Substitutions in a minibinder against NADH dehydrogenase 1 alpha subcomplex subunit 2

The target was NADH dehydrogenase [ubiquinone] 1 alpha subcomplex subunit 2, from Eutheria.

Target sequence: MAAAAASRALGAALPLREVRIHLCQRSPGSQGVRDFIRQRYVELKKAHPGLPILIRECSEVQPRLWARYAFGQEKHVSLNNLSADEVTRALENVLSGKP

Starting binder: MLEYLTFEQIKKYLKEKKGIDVKDGQVLIDEEDGKLKIYIFKSKTPSEELEEKPDLVIVVDYEDVFNQ

The predicted pose of the binder on its target:
């Protein structure tokens, strides 16, 4: 049954396949994300070797963190108006594998 | 080290060195061991959803984009 299969997928600790960070290059709401990229991104990549952490700059978007898991499972978190430290914590929470 | 590569720097590199035109929102990047992976989605507009397979993936030395 489709509902049972979806429930099993959500109940298991699914492998994180990729993380995607969307931001605007100019907006004040993305400033924390821009600061995070400058200050922490390379360090975070070293802590999680082999995990894609993709950066997408796009005008007229609010900054957002996307996590893609196995079996098409996805979640997202707004990064709008967060500081670089708050962005870092949001990413670390997702990277810890909690849905 | 990634100080902060902007879309404009990547757009300039792709045009000048590879002859590839990209628009806002068509590029994703990932960094690994001094390599920059550039994922290009030619038909995409800005989207909050996760993208499908890219139309093109280019792997370059980070320094080549940064120093142009």
């Amino acid at each position: 049954m489709a509902a049972a299969a979806a429930s099993r997928a959500l109940g298991a600790a699914l492998p994180l396949r990729e993380v995607r960070i969307h931001l605007c290059q100019r907006s004040p709401g993305s400033q924390g994300v821009r600061d995070f990229i400058r200050q922490r991104y390379v360090e975070l990549k070293k802590a999680h070797p082999g995990l894609p952490i993709l950066i997408r700059e796009c005008s007229e978007v609010q900054p957002r963190l996307w996590a893609r898991y196995a079996f098409g499972q996805e979640k997202h978190v707004s990064l709008n108006n967060l500081s670089a430290d708050e962005v870092t914590r949001a990413l670390e929470n997702v990277l810890s594998g909690k849905p | 080290m990634l100080e902060y590569l902007t879309f404009e720097q990547i757009k300039k590199y792709l045009k000048e060195k590879k002859g590839i035109d990209v628009k806002d929102g068509q590029v994703l990047i990932d960094e690994e061991d001094g390599k920059l992976k550039i994922y290009i989605f030619k038909s995409k507009t800005p989207s909050e959803e996760l993208e499908e397979k890219p139309d093109l993936v280019i792997v370059v030395d980070y320094e080549d984009v940064f120093n142009q």

All structures and changes in binding were computational predictions, and none was checked by experiment.

In round 1, E31R+E48V ranked about level with the starting design, which remained the incumbent. The binder adopted a different pose: its R31 paired with target E57, and V48 lay against target H22, R56 and V61 in place of the glutamate's salt bridge to target R64. The new contacts may have offset the lost ones.

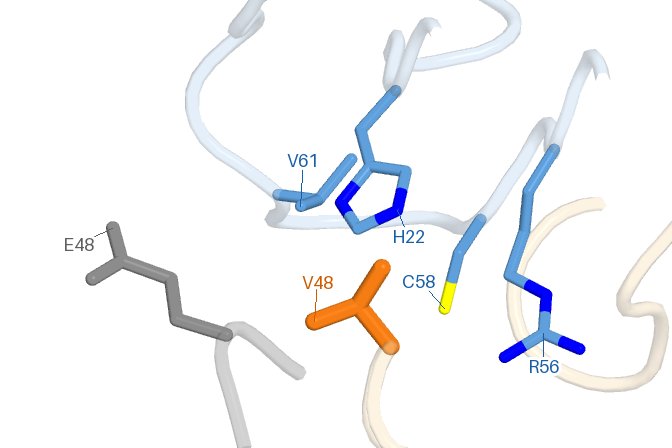
E48V near target H22, R56 and V61, with the old binder overlaid on the new pose (old side chain gray, new orange, target residues blue). Dashes in these pictures mark polar contacts in a single prediction; the text goes by what most predictions agree on, which may be fewer bonds.

Round 2, D30I+E48L, scored far below the incumbent. Binder D30 and E48 had formed salt bridges to target K45 and R64, respectively, which hydrocarbon side chains cannot do. The variant could not be placed reliably, and neither substitution could be blamed alone.

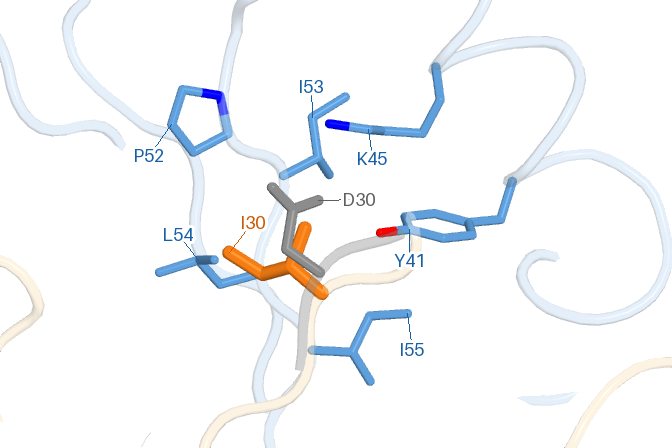
D30I overlaid on the earlier pose, near target Y41, K45 and L54.

In round 3, G25Q+L50Y left predicted binding essentially unchanged and was not kept. Binder position 25 lost its backbone hydrogen bond to target R56, and Y50 retained only target R68 among the leucine's partners. The pose shifted, bringing binder L5 against target I37 and Y41, perhaps in compensation.

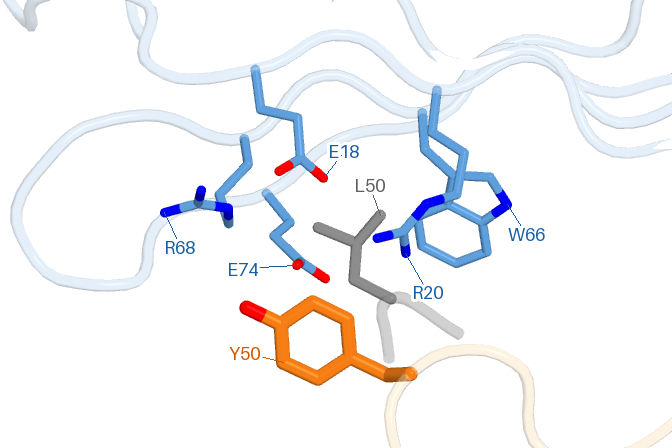
L50Y near target R20, W66, R68 and E74.

Round 4, G25V, was predicted to weaken binding greatly. The binder's glycine had hydrogen-bonded to target R56 through its backbone, and with valine no dependable pose emerged. A side chain here probably disturbed that close approach, which would also fit the shift seen with glutamine.

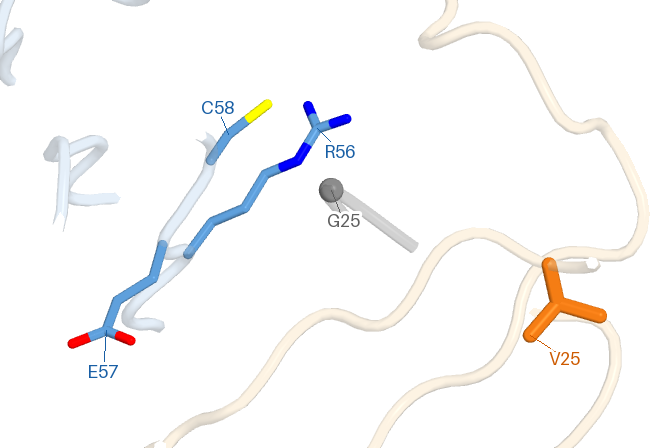
G25V overlaid on the earlier pose, near target R56, E57 and C58.

Round 5, S47A+E48A, scored on a par with the incumbent, which stayed. The binder loop gave up hydrogen bonds to target R56 and W66 and the salt bridge to R64, so these apparently contributed little. Exposed polar contacts often do, because water competes for them.

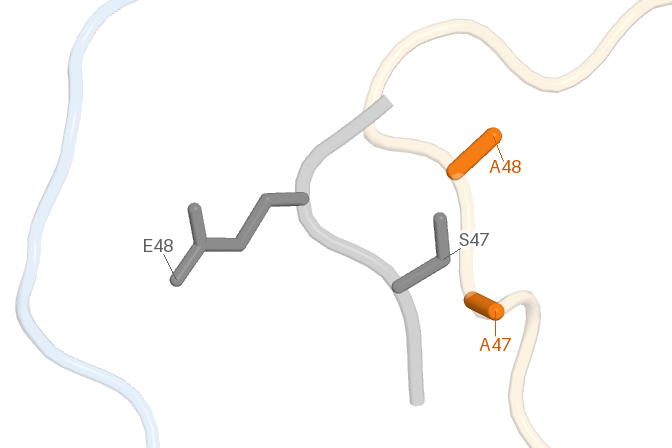
S47A+E48A, with the old binder overlaid on the new pose and no target residue near enough to draw.

In round 6, G25D+L50M ranked far worse. No trustworthy pose was available to explain the result, although round 4 made the loss of the binder's glycine the likelier cause.

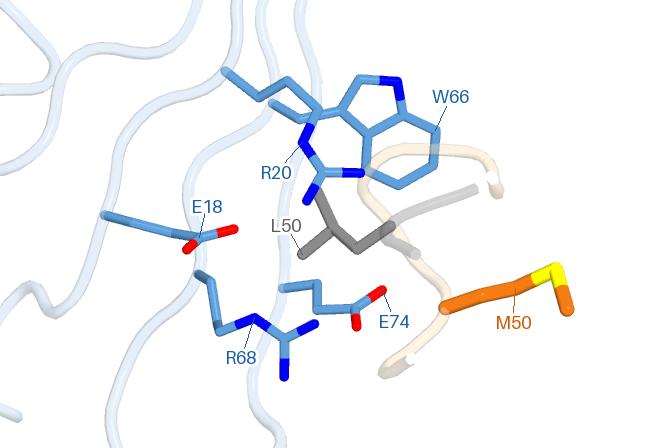
L50M overlaid on the earlier pose, near target R20, W66 and R68.

Round 7, V27Y+D30M, was far inferior by the score. Binder V27 had only grazed the target, whereas D30 had bonded to target Y41 and K45. With the variant's placement uncertain, either added bulk or lost charge could have been responsible.

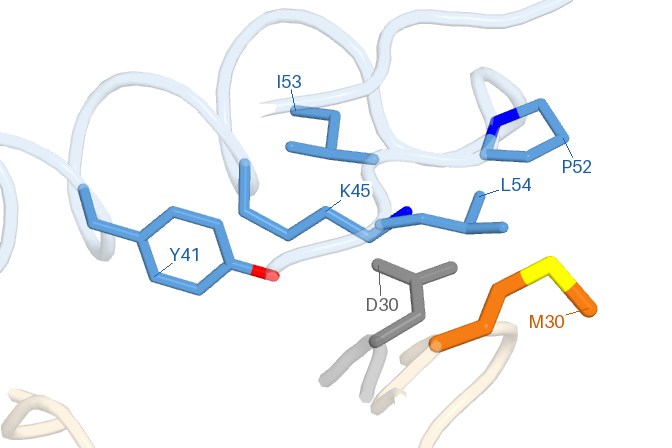
D30M near target Y41, K45 and L54.

In round 8, D24I+E48F was predicted to strengthen binding and became the incumbent. Binder I24 traded the aspartate's hydrogen bonds to target S59 for packing against Q25 and E57, while binder F48 exchanged the salt bridge for contact with target H22 and W66, rings that suit an aromatic partner. Binder G25 also gained a backbone hydrogen bond with target E57. The substitutions' contributions could not be separated.

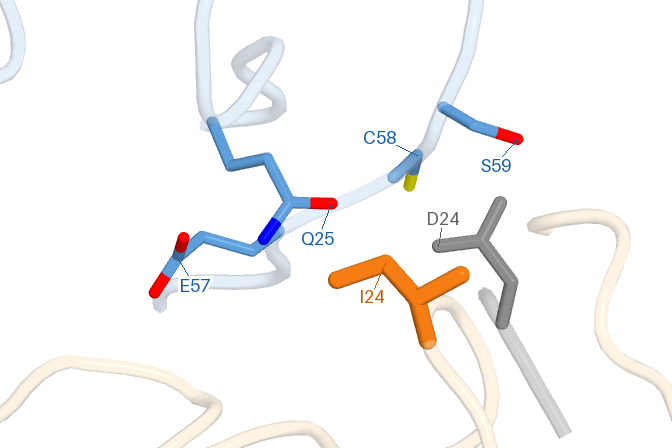
D24I near target Q25, E57, C58 and S59.

Round 9, I24D+I29Q, scored above that design and replaced it, so the incumbent now carried I29Q+E48F. The binder's restored D24 hydrogen-bonded to target Q25 and S59, and Q29 kept the backbone pairing with target I55 without the isoleucine's packing. Binder Y4 gained contact with target Y41 and I55, and binder L2 with target K46. Round 8 thus had not established that isoleucine suited position 24.

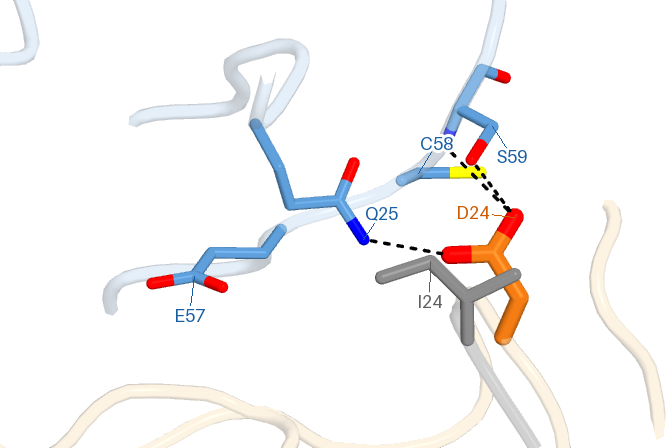
I24D near target Q25, E57, C58 and S59.

In round 10, the Y4H variant was predicted to bind far more weakly. Histidine still rested against target I37, Y41 and I55 but lacked the tyrosine's hydrogen bond to target E57. The longer, hydroxyl-tipped side chain seemed to serve the hydrophobic patch and the neighbouring acid at once.

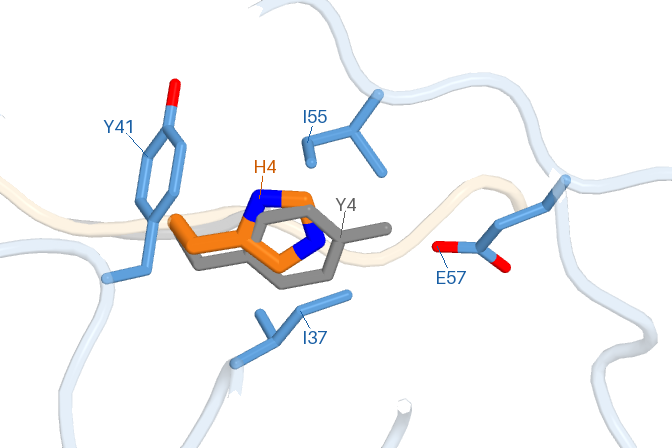
Y4H near target I37, Y41, I55 and E57.

Round 11, L28F, ranked better and was carried forward. Leucine had touched target L54 and R56; phenylalanine kept both and also reached R20 and H22. This isolated gain plausibly came from a broad, flat ring covering more of the target's sheet, where arginine and histidine offer flat surfaces of their own.

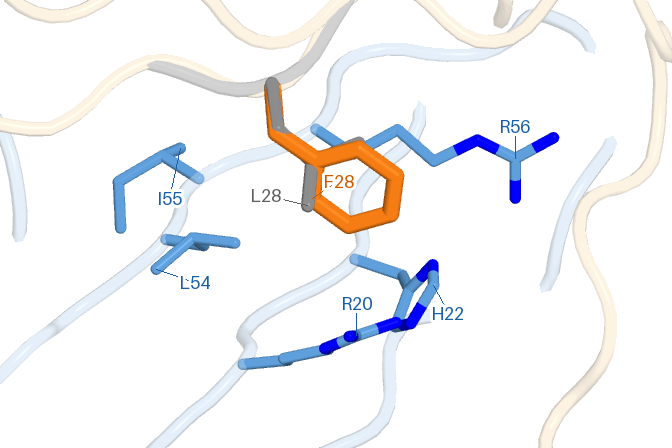
L28F near target R20, H22, L54 and R56.

In round 12, F28D+L50N scored about the same as the new incumbent and was set aside. Binder D28 lost target R20 and H22 but formed a salt bridge with R56, while binder N50 all but left the interface. Charge pairing may have stood in for the ring's packing.

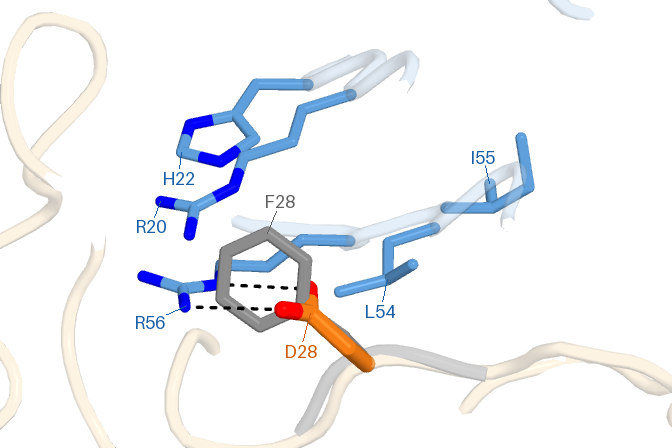
F28D near target R20, H22, L54 and R56.

Round 13, T45W+F48N, made no appreciable difference to the ranking and was not adopted. Binder W45 lay against target H22 and R56, where threonine had hardly reached, and N48 kept contact with target W66. Either the changes cancelled or neither mattered much.

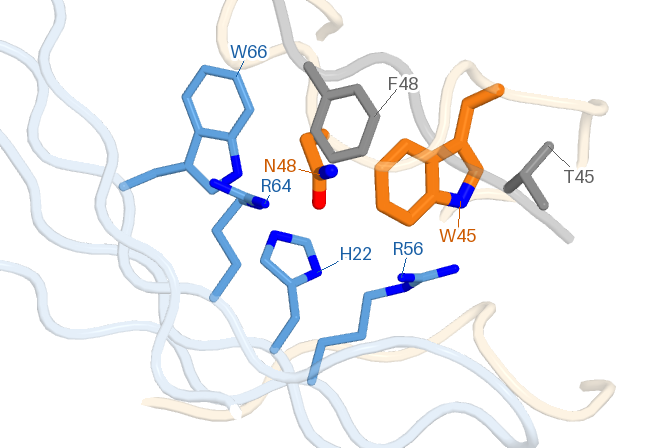
T45W+F48N near target H22, R56 and W66.

In round 14, V27E+D30M scored far below the incumbent. Binder M30 still touched target P52 and L54 but lost the salt bridge to K45 and the hydrogen bond to the I53 backbone. Binder E27 remained marginal, and a new salt bridge from binder E31 to target K45 did not rescue the design. Losing D30 was the likelier cause, although it was never tested alone.

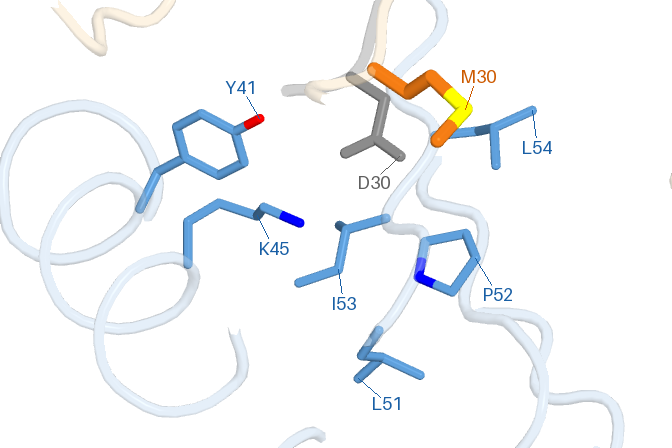
D30M near target K45, P52, I53 and L54.

Round 15, D24L, was predicted to weaken binding sharply. Leucine lay against target Q25, E57, C58 and S59 but could not reproduce the aspartate's hydrogen bonds to Q25 and S59. Those bonds appeared to matter more than packing, so round 8 may have gained despite its isoleucine, or that differently branched residue may have fitted better.

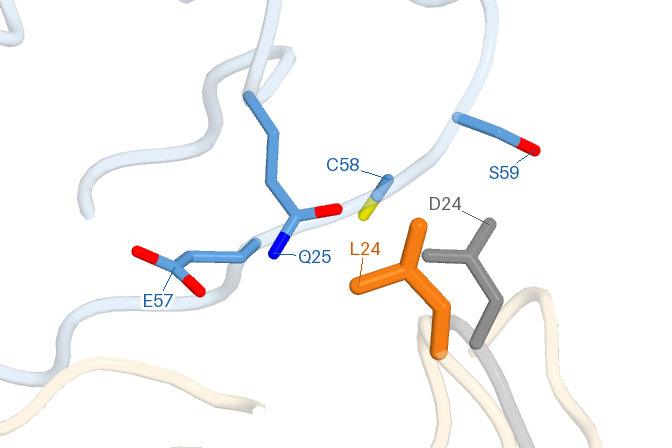
D24L near target Q25, E57, C58 and S59.

In round 16, F7Q+Q29A was greatly inferior by the score. Binder Q7 preserved the phenylalanine's contacts with target E57, but A29 lost the backbone pairing with target I55 as the pose shifted. Alanine can form the same backbone bonds as glutamine, so the effect was probably indirect and could have come from either substitution.

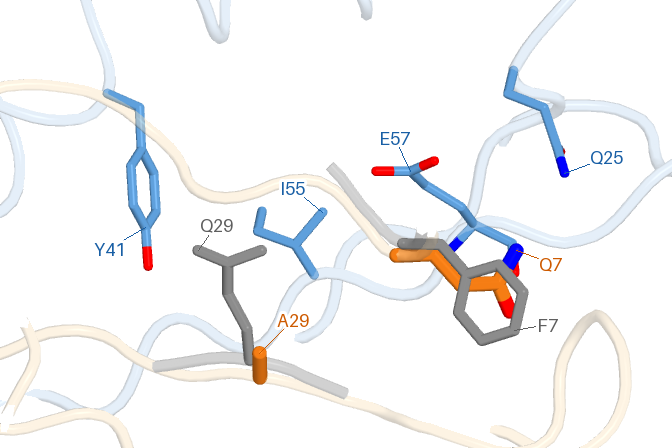
F7Q+Q29A near target Q25, Y41, I55 and E57.

Round 17, G25L, ranked far worse than the incumbent. The backbone of binder G25 had bonded to target R56 and E57, and the leucine variant had no reliable placement. As with valine, crowding or strain in the loop was a reasonable explanation.

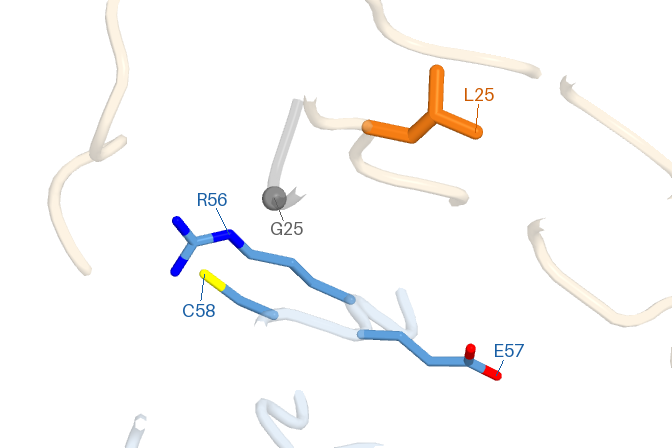
G25L overlaid on the earlier pose, near target R56, E57 and C58.

In round 18, F28E+F48R was predicted to bind about as tightly as the incumbent and did not displace it. Binder E28 formed a salt bridge with target R20 and stayed against L54 and R56, while binder R48 made no lasting contact. An acid again seemed a workable alternative to the ring on this basic patch.

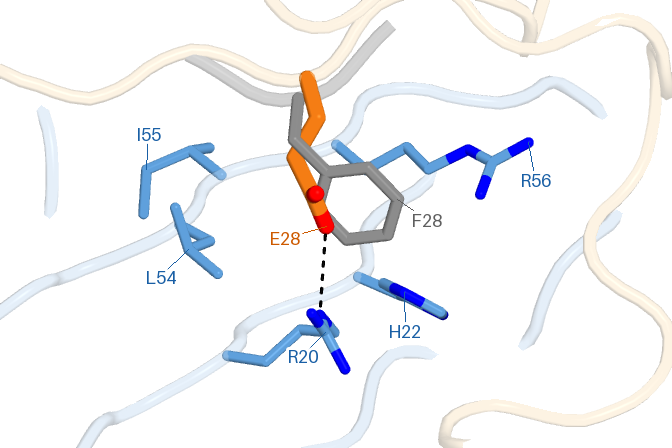
F28E near target R20, H22, L54 and R56.

The best design was that of round 11, carrying L28F+I29Q+E48F. It ranked far better than the start, and its interface was predicted with confidence.

Final binder: MLEYLTFEQIKKYLKEKKGIDVKDGQVFQDEEDGKLKIYIFKSKTPSFELEEKPDLVIVVDYEDVFNQ

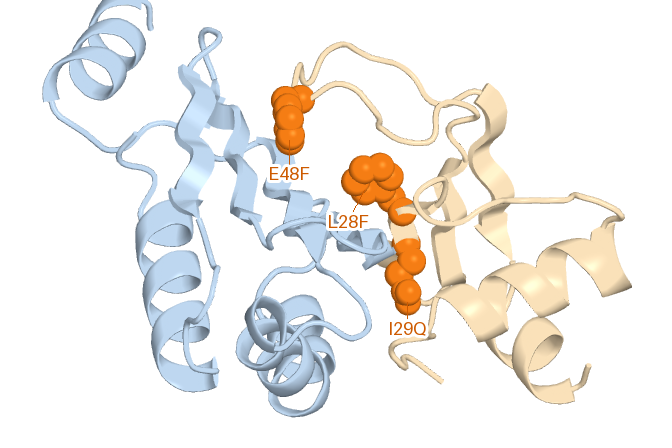
The final complex, with the target pale blue, the binder pale orange and the side chains from L28F+I29Q+E48F as orange spheres.

The predictions favored a binder that followed the target's I55 to C58 strand, with backbone hydrogen bonds from binder G25 and Q29. Around these, they favored tyrosine at binder position 4, spanning target I37, Y41, I55 and E57, and aspartate at 24 for target Q25 and S59. Aspartate at 30, facing target K45, was supported only by paired substitutions. At binder position 28, phenylalanine suited the target's R20, H22, L54 and R56 patch better than leucine, and acids held level in paired changes. The binder loop from 45 to 50 was more permissive, although the best design placed F48 against target W66. The changes to avoid were histidine at binder position 4, leucine at 24, hydrophobic residues at 30, F7Q+Q29A together, and replacement of G25, which was tolerated only as glutamine alongside L50Y in a shifted pose.